# Side-chain swaps in a nanobody against an Rrf2 family regulator

The target is a bacterial Rrf2 family transcriptional regulator.

Target sequence: MKLAAQVRYGIRILLDLSMHQSRGMVQMGDIASRQNISLKYLEQLIKPIKNAGFVTSKRGPKGGHSLAKSPNKITLAQIIRAFEKKNTPVNILEDTSNYTEHQDSLIWEAWNEAIEAFYNKLEKITLADLSMETTKRIWKNSDLLVFM

Starting nanobody, numbered sequentially along the chain: QVQLVESGGGLVQAGGSLRLSCAASGRTGDIFSVGWFRQAPGKEREFVAAIIWADDRTYYADSVKGRFTISRDNAKNTVYLQMNSLKPEDTAVYYCAAIAFTTSPSSGRPYTIYWGQGTQVTVSS

Predicted starting complex, target first:
Amino acid sequence: MKLAAQVRYGIRILLDLSMHQSRGMVQMGDIASRQNISLKYLEQLIKPIKNAGFVTSKRGPKGGHSLAKSPNKITLAQIIRAFEKKNTPVNILEDTSNYTEHQDSLIWEAWNEAIEAFYNKLEKITLADLSMETTKRIWKNSDLLVFM
Amino acid sequence: QVQLVESGGGLVQAGGSLRLSCAASGRTGDIFSVGWFRQAPGKEREFVAAIIWADDRTYYADSVKGRFTISRDNAKNTVYLQMNSLKPEDTAVYYCAAIAFTTSPSSGRPYTIYWGQGTQVTVSS
């Protein structure tokens, strides 16, 4: 199981917003520059984030993006689900019709329990927790580079 | 570009209380965390408490948990450290510090730490 690039950058975008929005709406160009990604790629990533209700947008010269929810209301599990597709490794095990009709149900039950444990763990980790841990590490090690 | 000024230090009896203030000025919009550190004579500087600017979450060193409270007044760009049940071991110079995003992302660091000049707290037995 690997963390998809979209999920990794989606988390980084949300962290960037949580840390920079105190100065007002955050511009896409500033996010792209700080995260070292193209504006085009950022535009692709922002769509599922907006559709999941994590980000609000405003047009115009004072426009931009900000979090639509408090950072302690956005979990890693929710972010992963915002990028989830039918064919992700996590989703391919949810074909329950195969469970009820196949001899390997014990194997699929064990695998499904592991997937549920994965999501249950990540449901307890919030964007606010990540921001706190990042801050603690900066205080502890002033030379630490942070992807934000 | 961020300046920090501590105040509120002084002499206090054991069991007493003090409230330290840290007034931030300059480019305060770049701040994402403010913390308090202290350094006793002959010891290394140690972490005391910090607050996250975005959501006001706080965390504390074990040695002060339950006795010290960090808070802020966003309208005044001021962070407070309420110190209760003071012990002689709390005697130190207390420093306010701020982590702020840099304006020069090519510097190799995405942040800068600014330090105040410190305020003396002396707890007599």

All structures and effects described here are computed by a structural model and remain unverified by experiment.

## The CDR loops

Suppose D55F and P110R were introduced into the starting binder. What would happen to its binding?

Result: It would likely improve. In CDR2, D55 only grazes the target, whereas F55 lies against target S18, P71 and A128, a patch that plausibly prefers a ring to a charge. CDR3 position 110 moves from target L145 to R34. Either swap could be responsible. This variant becomes the reference, the design on which further swaps are made and judged.

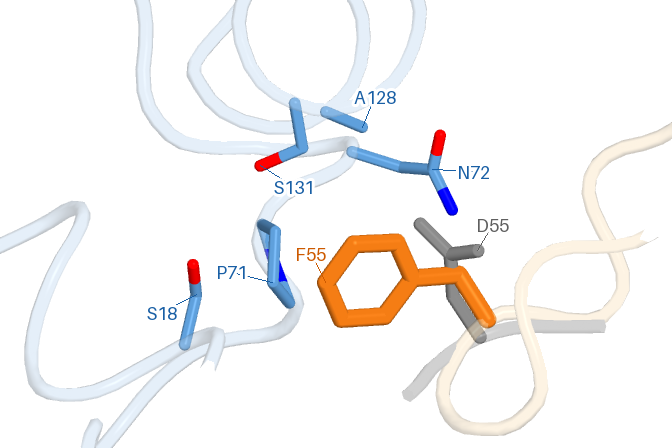
D55F near target S18, P71 and A128, with the old side chain gray, the new one orange and target residues blue. Here and below, any dashes link polar atoms that lie close in one sampled model; only those that persist from model to model count as bonds in the text.

Should R109N with I113W be considered a gain-of-binding variant?

Result: No, it is predicted to lose binding. The binder shifts as W113 in CDR3 gains contact with target I138, W139, S142 and L144. However, N109 gives up the arginine's salt bridge to target D143, which may outweigh the added packing. The reference stands.

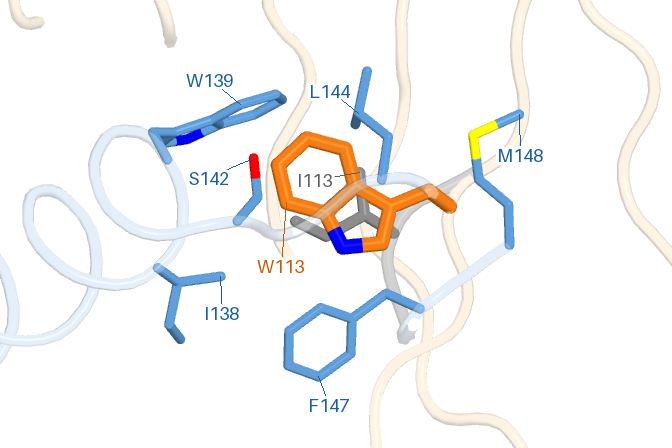
I113W beside target I138, W139, S142 and L144.

Would D30Q with A97L hurt how this binder sticks to the target?

Result: Yes, it is predicted to hurt badly, and neither swap is kept. In the reference, D30 in CDR1 pairs with target R23, and A97 in CDR3 rests against target W139. The variant cannot be placed reliably, so lost charge and crowding are only possible explanations.

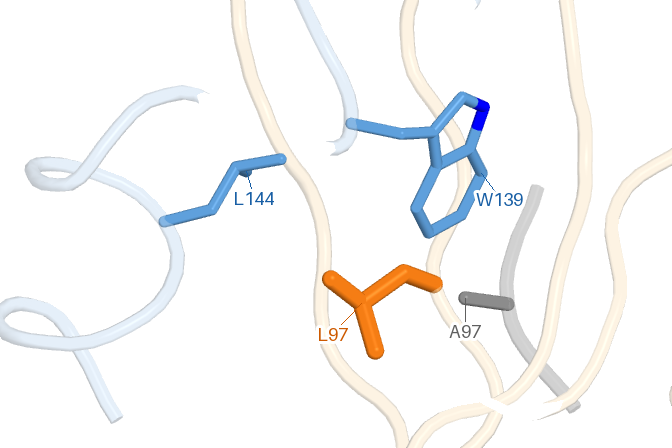
A97L near target W139 and L144.

Suppose R57N and T58I were introduced into CDR2. What would happen to binding?

Result: It would probably weaken, so both are dropped. R57 forms a salt bridge with target D129, hydrogen-bonds to N72 and lies against A128 and M132. The shorter, neutral asparagine keeps only M132. Position 58 is marginal either way, making the arginine the likelier loss.

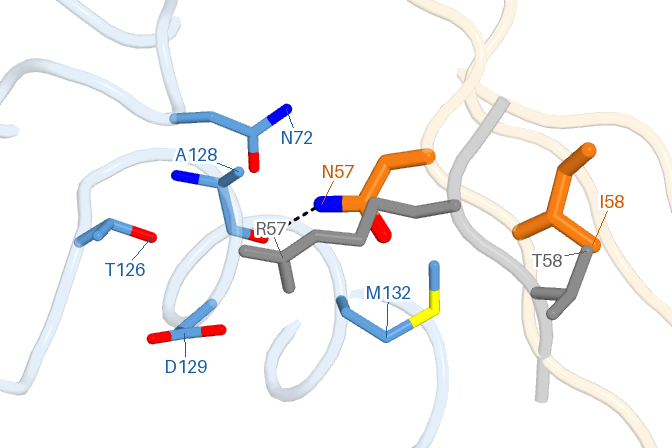
R57N and T58I near target N72, D129 and M132.

## Around target T135 and W139

Should S33E with F101W be considered a gain-of-binding variant?

Result: Yes, it is predicted to gain binding and becomes the reference. Binder S33 in CDR1 hydrogen-bonds to target W139, while the longer glutamate bonds to and lies against both T135 and W139. In CDR3, W101 retains the phenylalanine's contact with target M19 and H20, trades M148 for R23 and hydrogen-bonds to the M19 backbone. Both swaps add polar contacts, and their shares cannot be separated.

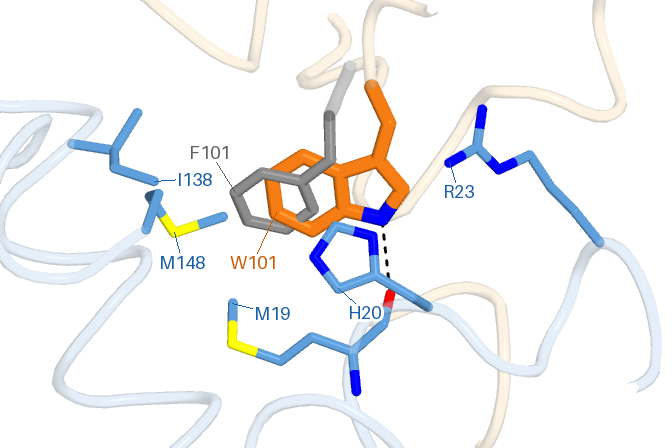
F101W beside target M19, H20 and R23.

Would E33W with A54S hurt how this binder sticks?

Result: Yes, a severe loss is predicted, with no dependable bound arrangement. Tryptophan is bulky and lacks the carboxylate with which E33 engages target T135 and W139. That seems more disruptive than adding a hydroxyl at CDR2 position 54, which only brushes target S22. The reference is unchanged.

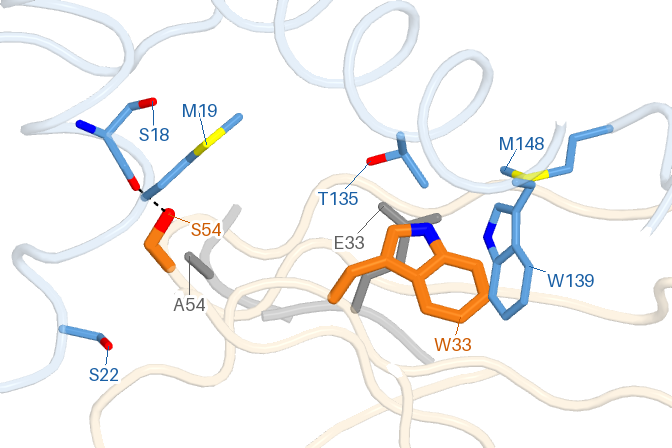
E33W and A54S, with target S22, T135 and W139.

Suppose R57Y and A97W were introduced. What would happen to binding?

Result: It would probably weaken greatly, and the variant is set aside. Y57 reaches target N72 and A128 but loses the hydrogen bond and the D129 salt bridge. W97 still touches target W139, yet the binder shifts and its E33 loses that residue, suggesting too little room for the large ring.

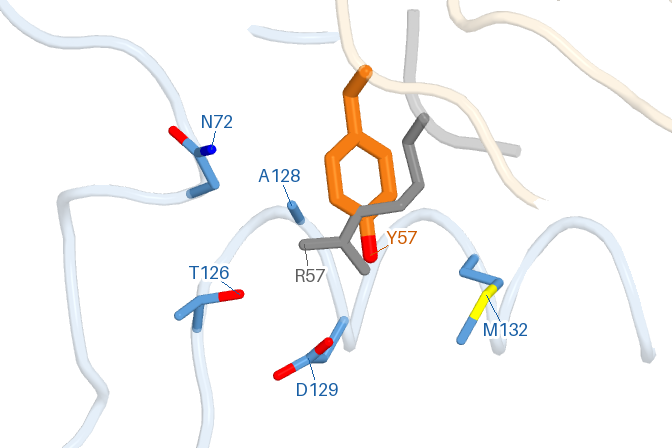
R57Y near target N72, A128 and D129.

Should I99M, G108I and R110V, all in CDR3, be considered a gain-of-binding variant?

Result: No, modelled binding falls, and the reference stays. M99 touches target T135, I138 and W139 just as isoleucine does, and I108 gains target L145. V110 loses the arginine's contacts with target R34 and M148. That loss, or the greater flexibility of methionine, may contribute.

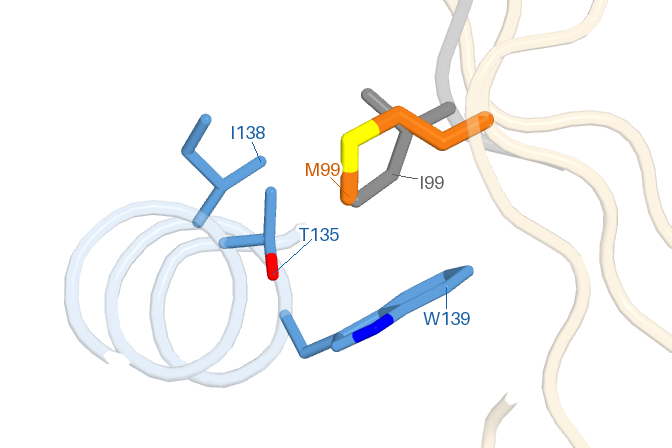
I99M against target T135, I138 and W139.

## CDR1, CDR2 and their neighbors

Would F32V, W53L and A54S hurt how this binder sticks?

Result: No, they should help, and this becomes the reference. The binder resettles, with V32 against target M19 and H20 where phenylalanine met M19 and T135. L53 skims target S22, whereas tryptophan had no stable contact. S54 now hydrogen-bonds to the target S18 backbone and lies against Q21 and S22. Target R23 exchanges its salt bridge with binder D30 for a hydrogen bond with binder T28. Because A54S also accompanied E33W, it evidently does not ensure a predicted gain.

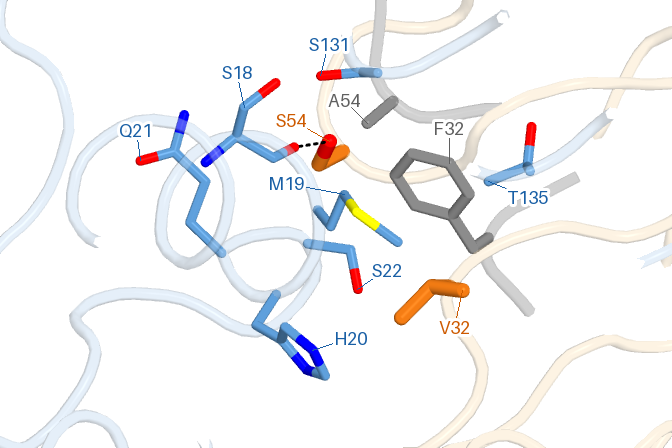
F32V and A54S near target S18, M19, H20 and S22.

Suppose A50W and Y59P were introduced into CDR2. What would happen to binding?

Result: It would likely drop sharply, so neither is kept. A50 scarcely reaches the target, while W50 spreads over target M132, T135, K136, W139 and F147. But the binder shifts, its E33 loses target W139, and P59 forfeits the tyrosine's K136 contact and W139 hydrogen bond. The new bulk appears to displace useful interactions.

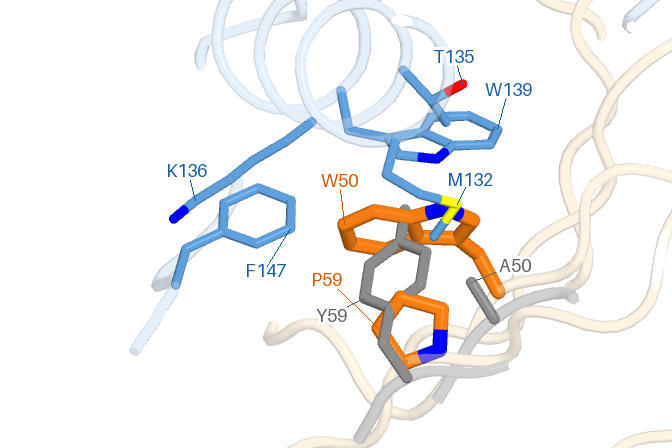
A50W and Y59P beside target M132, K136 and W139.

Should G35A with I99T be considered a gain-of-binding variant?

Result: No, binding is expected to decline, leaving the reference in place. A35 in CDR1 gains contact with target W139, but the smaller, more polar T99 keeps only I138, losing T135 and W139. Binder Y59 also loses its W139 hydrogen bond. An added methyl seems poor compensation.

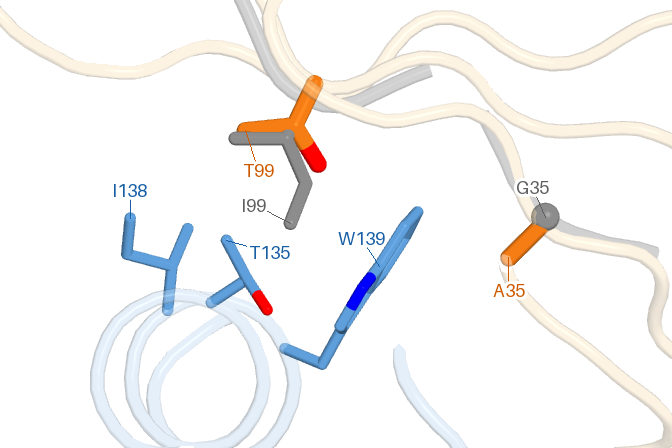
I99T and G35A near target T135, I138 and W139.

Would T28E with A50M hurt how this binder sticks?

Result: Yes, a large loss is predicted, and both are discarded. Despite its complementary charge, E28 hardly meets target R23, to which threonine hydrogen-bonds. M50 reaches target M132, but binder Y59 loses its bond to target W139, again suggesting that position 50 has little spare room.

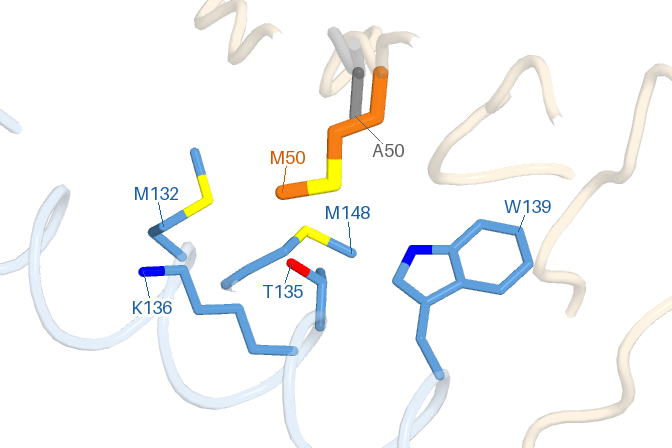
A50M near target M132 and W139.

## CDR2 and CDR3

Suppose I52L, T103R and R110K were introduced. What would happen to binding?

Result: Probably little change at all, so the reference is retained. L52 keeps target S131 but loses M132. Position 103, previously without a stable contact, brings a positive charge near target R34. K110 lacks the salt bridge that R110 makes with target D143 in this reference. These changes look unfavorable, so the contacts do not explain the tie.

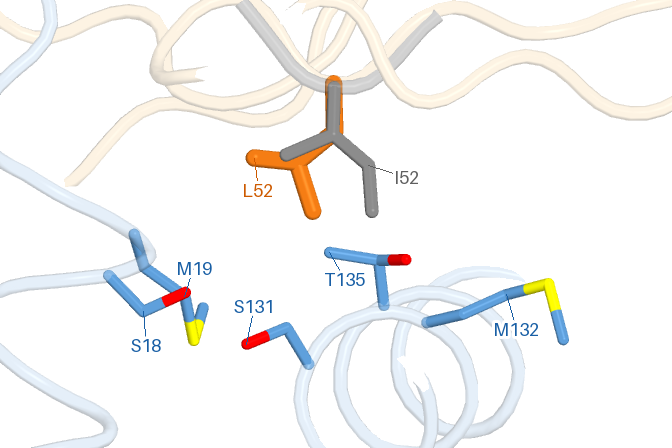
I52L beside target S131 and M132.

Should R57S with I99T be considered a gain-of-binding variant?

Result: No, it is predicted to lose heavily and is not carried forward. S57 loses the arginine's hold on target N72, D129 and M132. T99 exchanges packing against target T135, I138 and W139 for a hydrogen bond to W139, and the binder shifts. Small polar residues apparently substitute poorly at these sites.

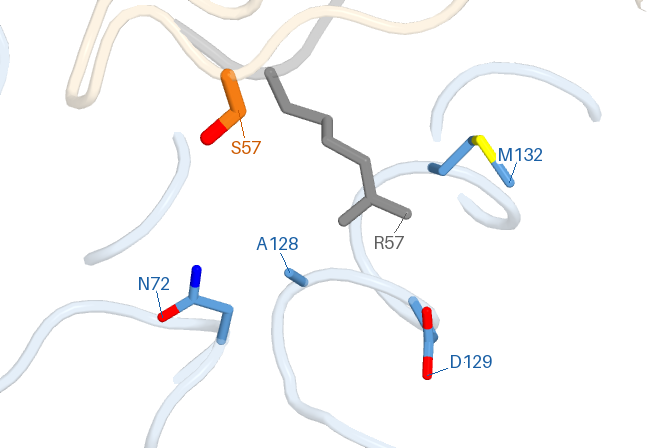
R57S near target N72, D129 and M132.

Would A50F, I99Y and W101D hurt how this binder sticks?

Result: Yes, predicted binding suffers greatly, and no trustworthy complex emerges. Rings at 50 and 99 could crowd target W139, while aspartate removes the broad surface that W101 presents to target H20, R34 and V146. The causes cannot be separated, and the reference stands.

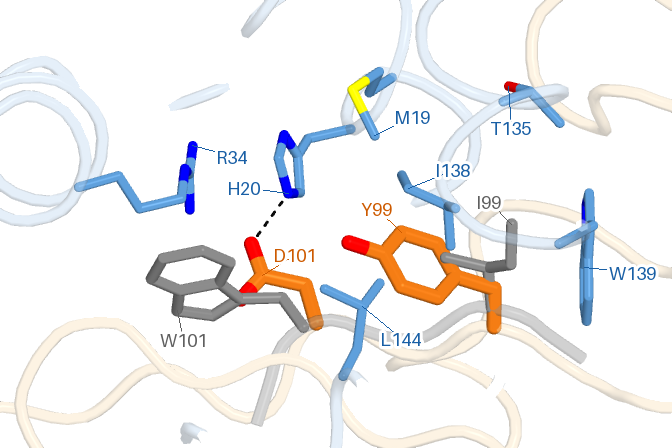
I99Y and W101D, with target H20, R34, I138 and W139.

## Around target S18 to R23

Suppose G29E, S54E and Y59Q were introduced. What would happen to binding?

Result: It would probably weaken a great deal, so none is adopted. CDR1 position 29 remains peripheral to target R23. E54 hydrogen-bonds to target Q21 but loses serine's bond to the S18 backbone. Q59 keeps target M132 while losing K136 and W139, suggesting that tyrosine's ring and reach matter.

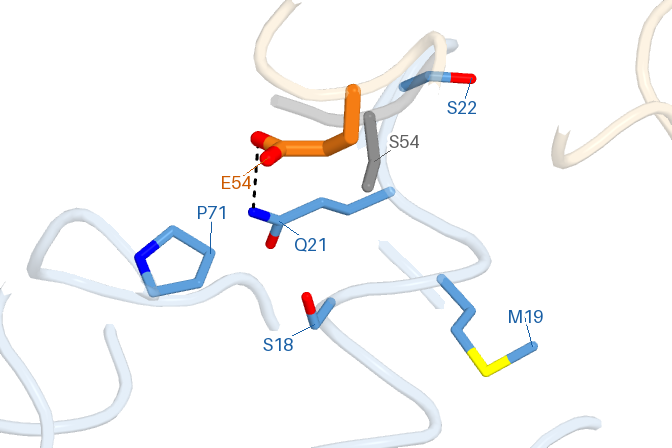
S54E near target S18, Q21 and S22.

Should T28S, L53V and I99F be considered a gain-of-binding variant?

Result: No, a steep loss is predicted, and the reference holds. S28 loses the hydrogen bond to target R23, and position 53 still only skims target S22. F99 touches the same target residues as isoleucine, but the binder shifts, perhaps because a flat ring fits differently.

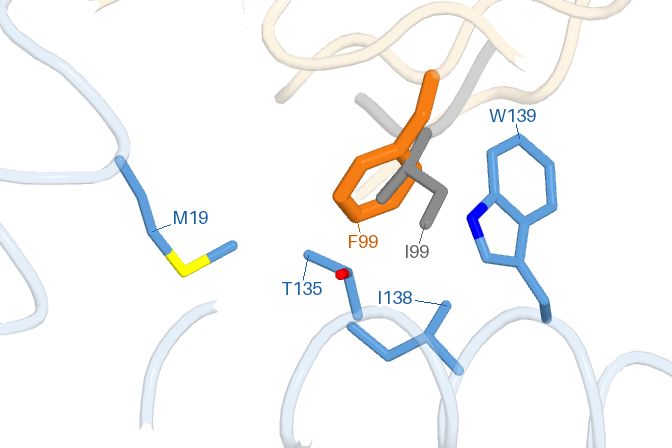
I99F against target T135, I138 and W139.

Would V32T with R109Y hurt how this binder sticks?

Result: Yes, it is predicted to hurt considerably, and both are dropped. The more polar T32 keeps target M19 but loses H20. R109, which in this reference hydrogen-bonds to target S33, gives way to a tyrosine that engages target H20 and R34. Binder W101 loses R34, so the new ring may be competing with it.

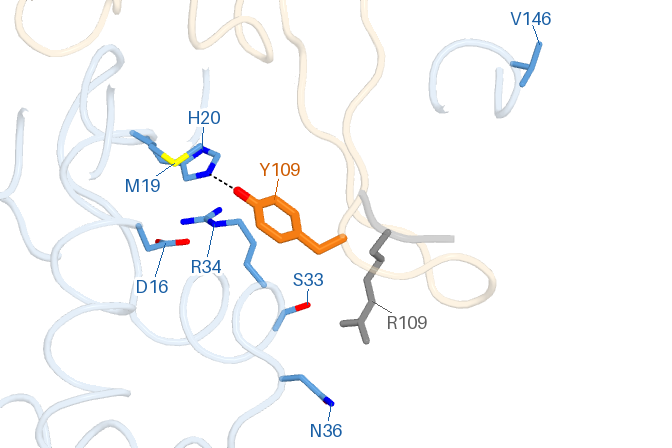
R109Y near target H20, S33 and R34.

## What this target wants

The best design carries F32V, S33E, W53L, A54S, D55F, F101W and P110R. It is predicted to bind far better than the starting nanobody, with a confidently modelled interface.

Final sequence: QVQLVESGGGLVQAGGSLRLSCAASGRTGDIVEVGWFRQAPGKEREFVAAIILSFDRTYYADSVKGRFTISRDNAKNTVYLQMNSLKPEDTAVYYCAAIAWTTSPSSGRRYTIYWGQGTQVTVSS

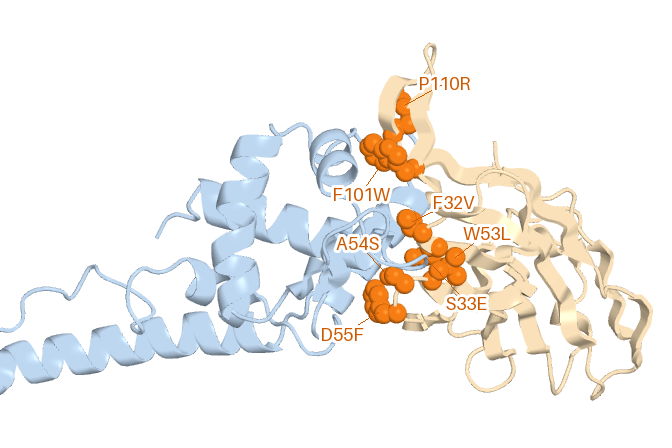
The final complex, with the target pale blue, the binder pale orange and side chains that differ from the start as orange spheres.

Every variant combines swaps, so preferences at single positions are inferences. Around target T135, I138 and W139, the predictions favor close fit: a branched hydrophobic I99, a hydrogen-bonding E33, an aromatic Y59 and small residues at 50 and 97.

Along CDR2, they favor the long, positive R57 opposite target D129, a ring at 55 against target P71 and A128, and a small hydroxyl at 54 for the target S18 backbone. Around target M19 to R23 and S33 to R34, they favor the binder's hydrogen-bonding T28, compact nonpolar V32, broad W101 and arginine at 109. Position 110 appears to tolerate either arginine or lysine.

The predictions argue against bulk at binder positions 33, 50 or 97, against replacing R57, Y59, I99 or R109, and against adding contacts that displace existing hydrogen bonds.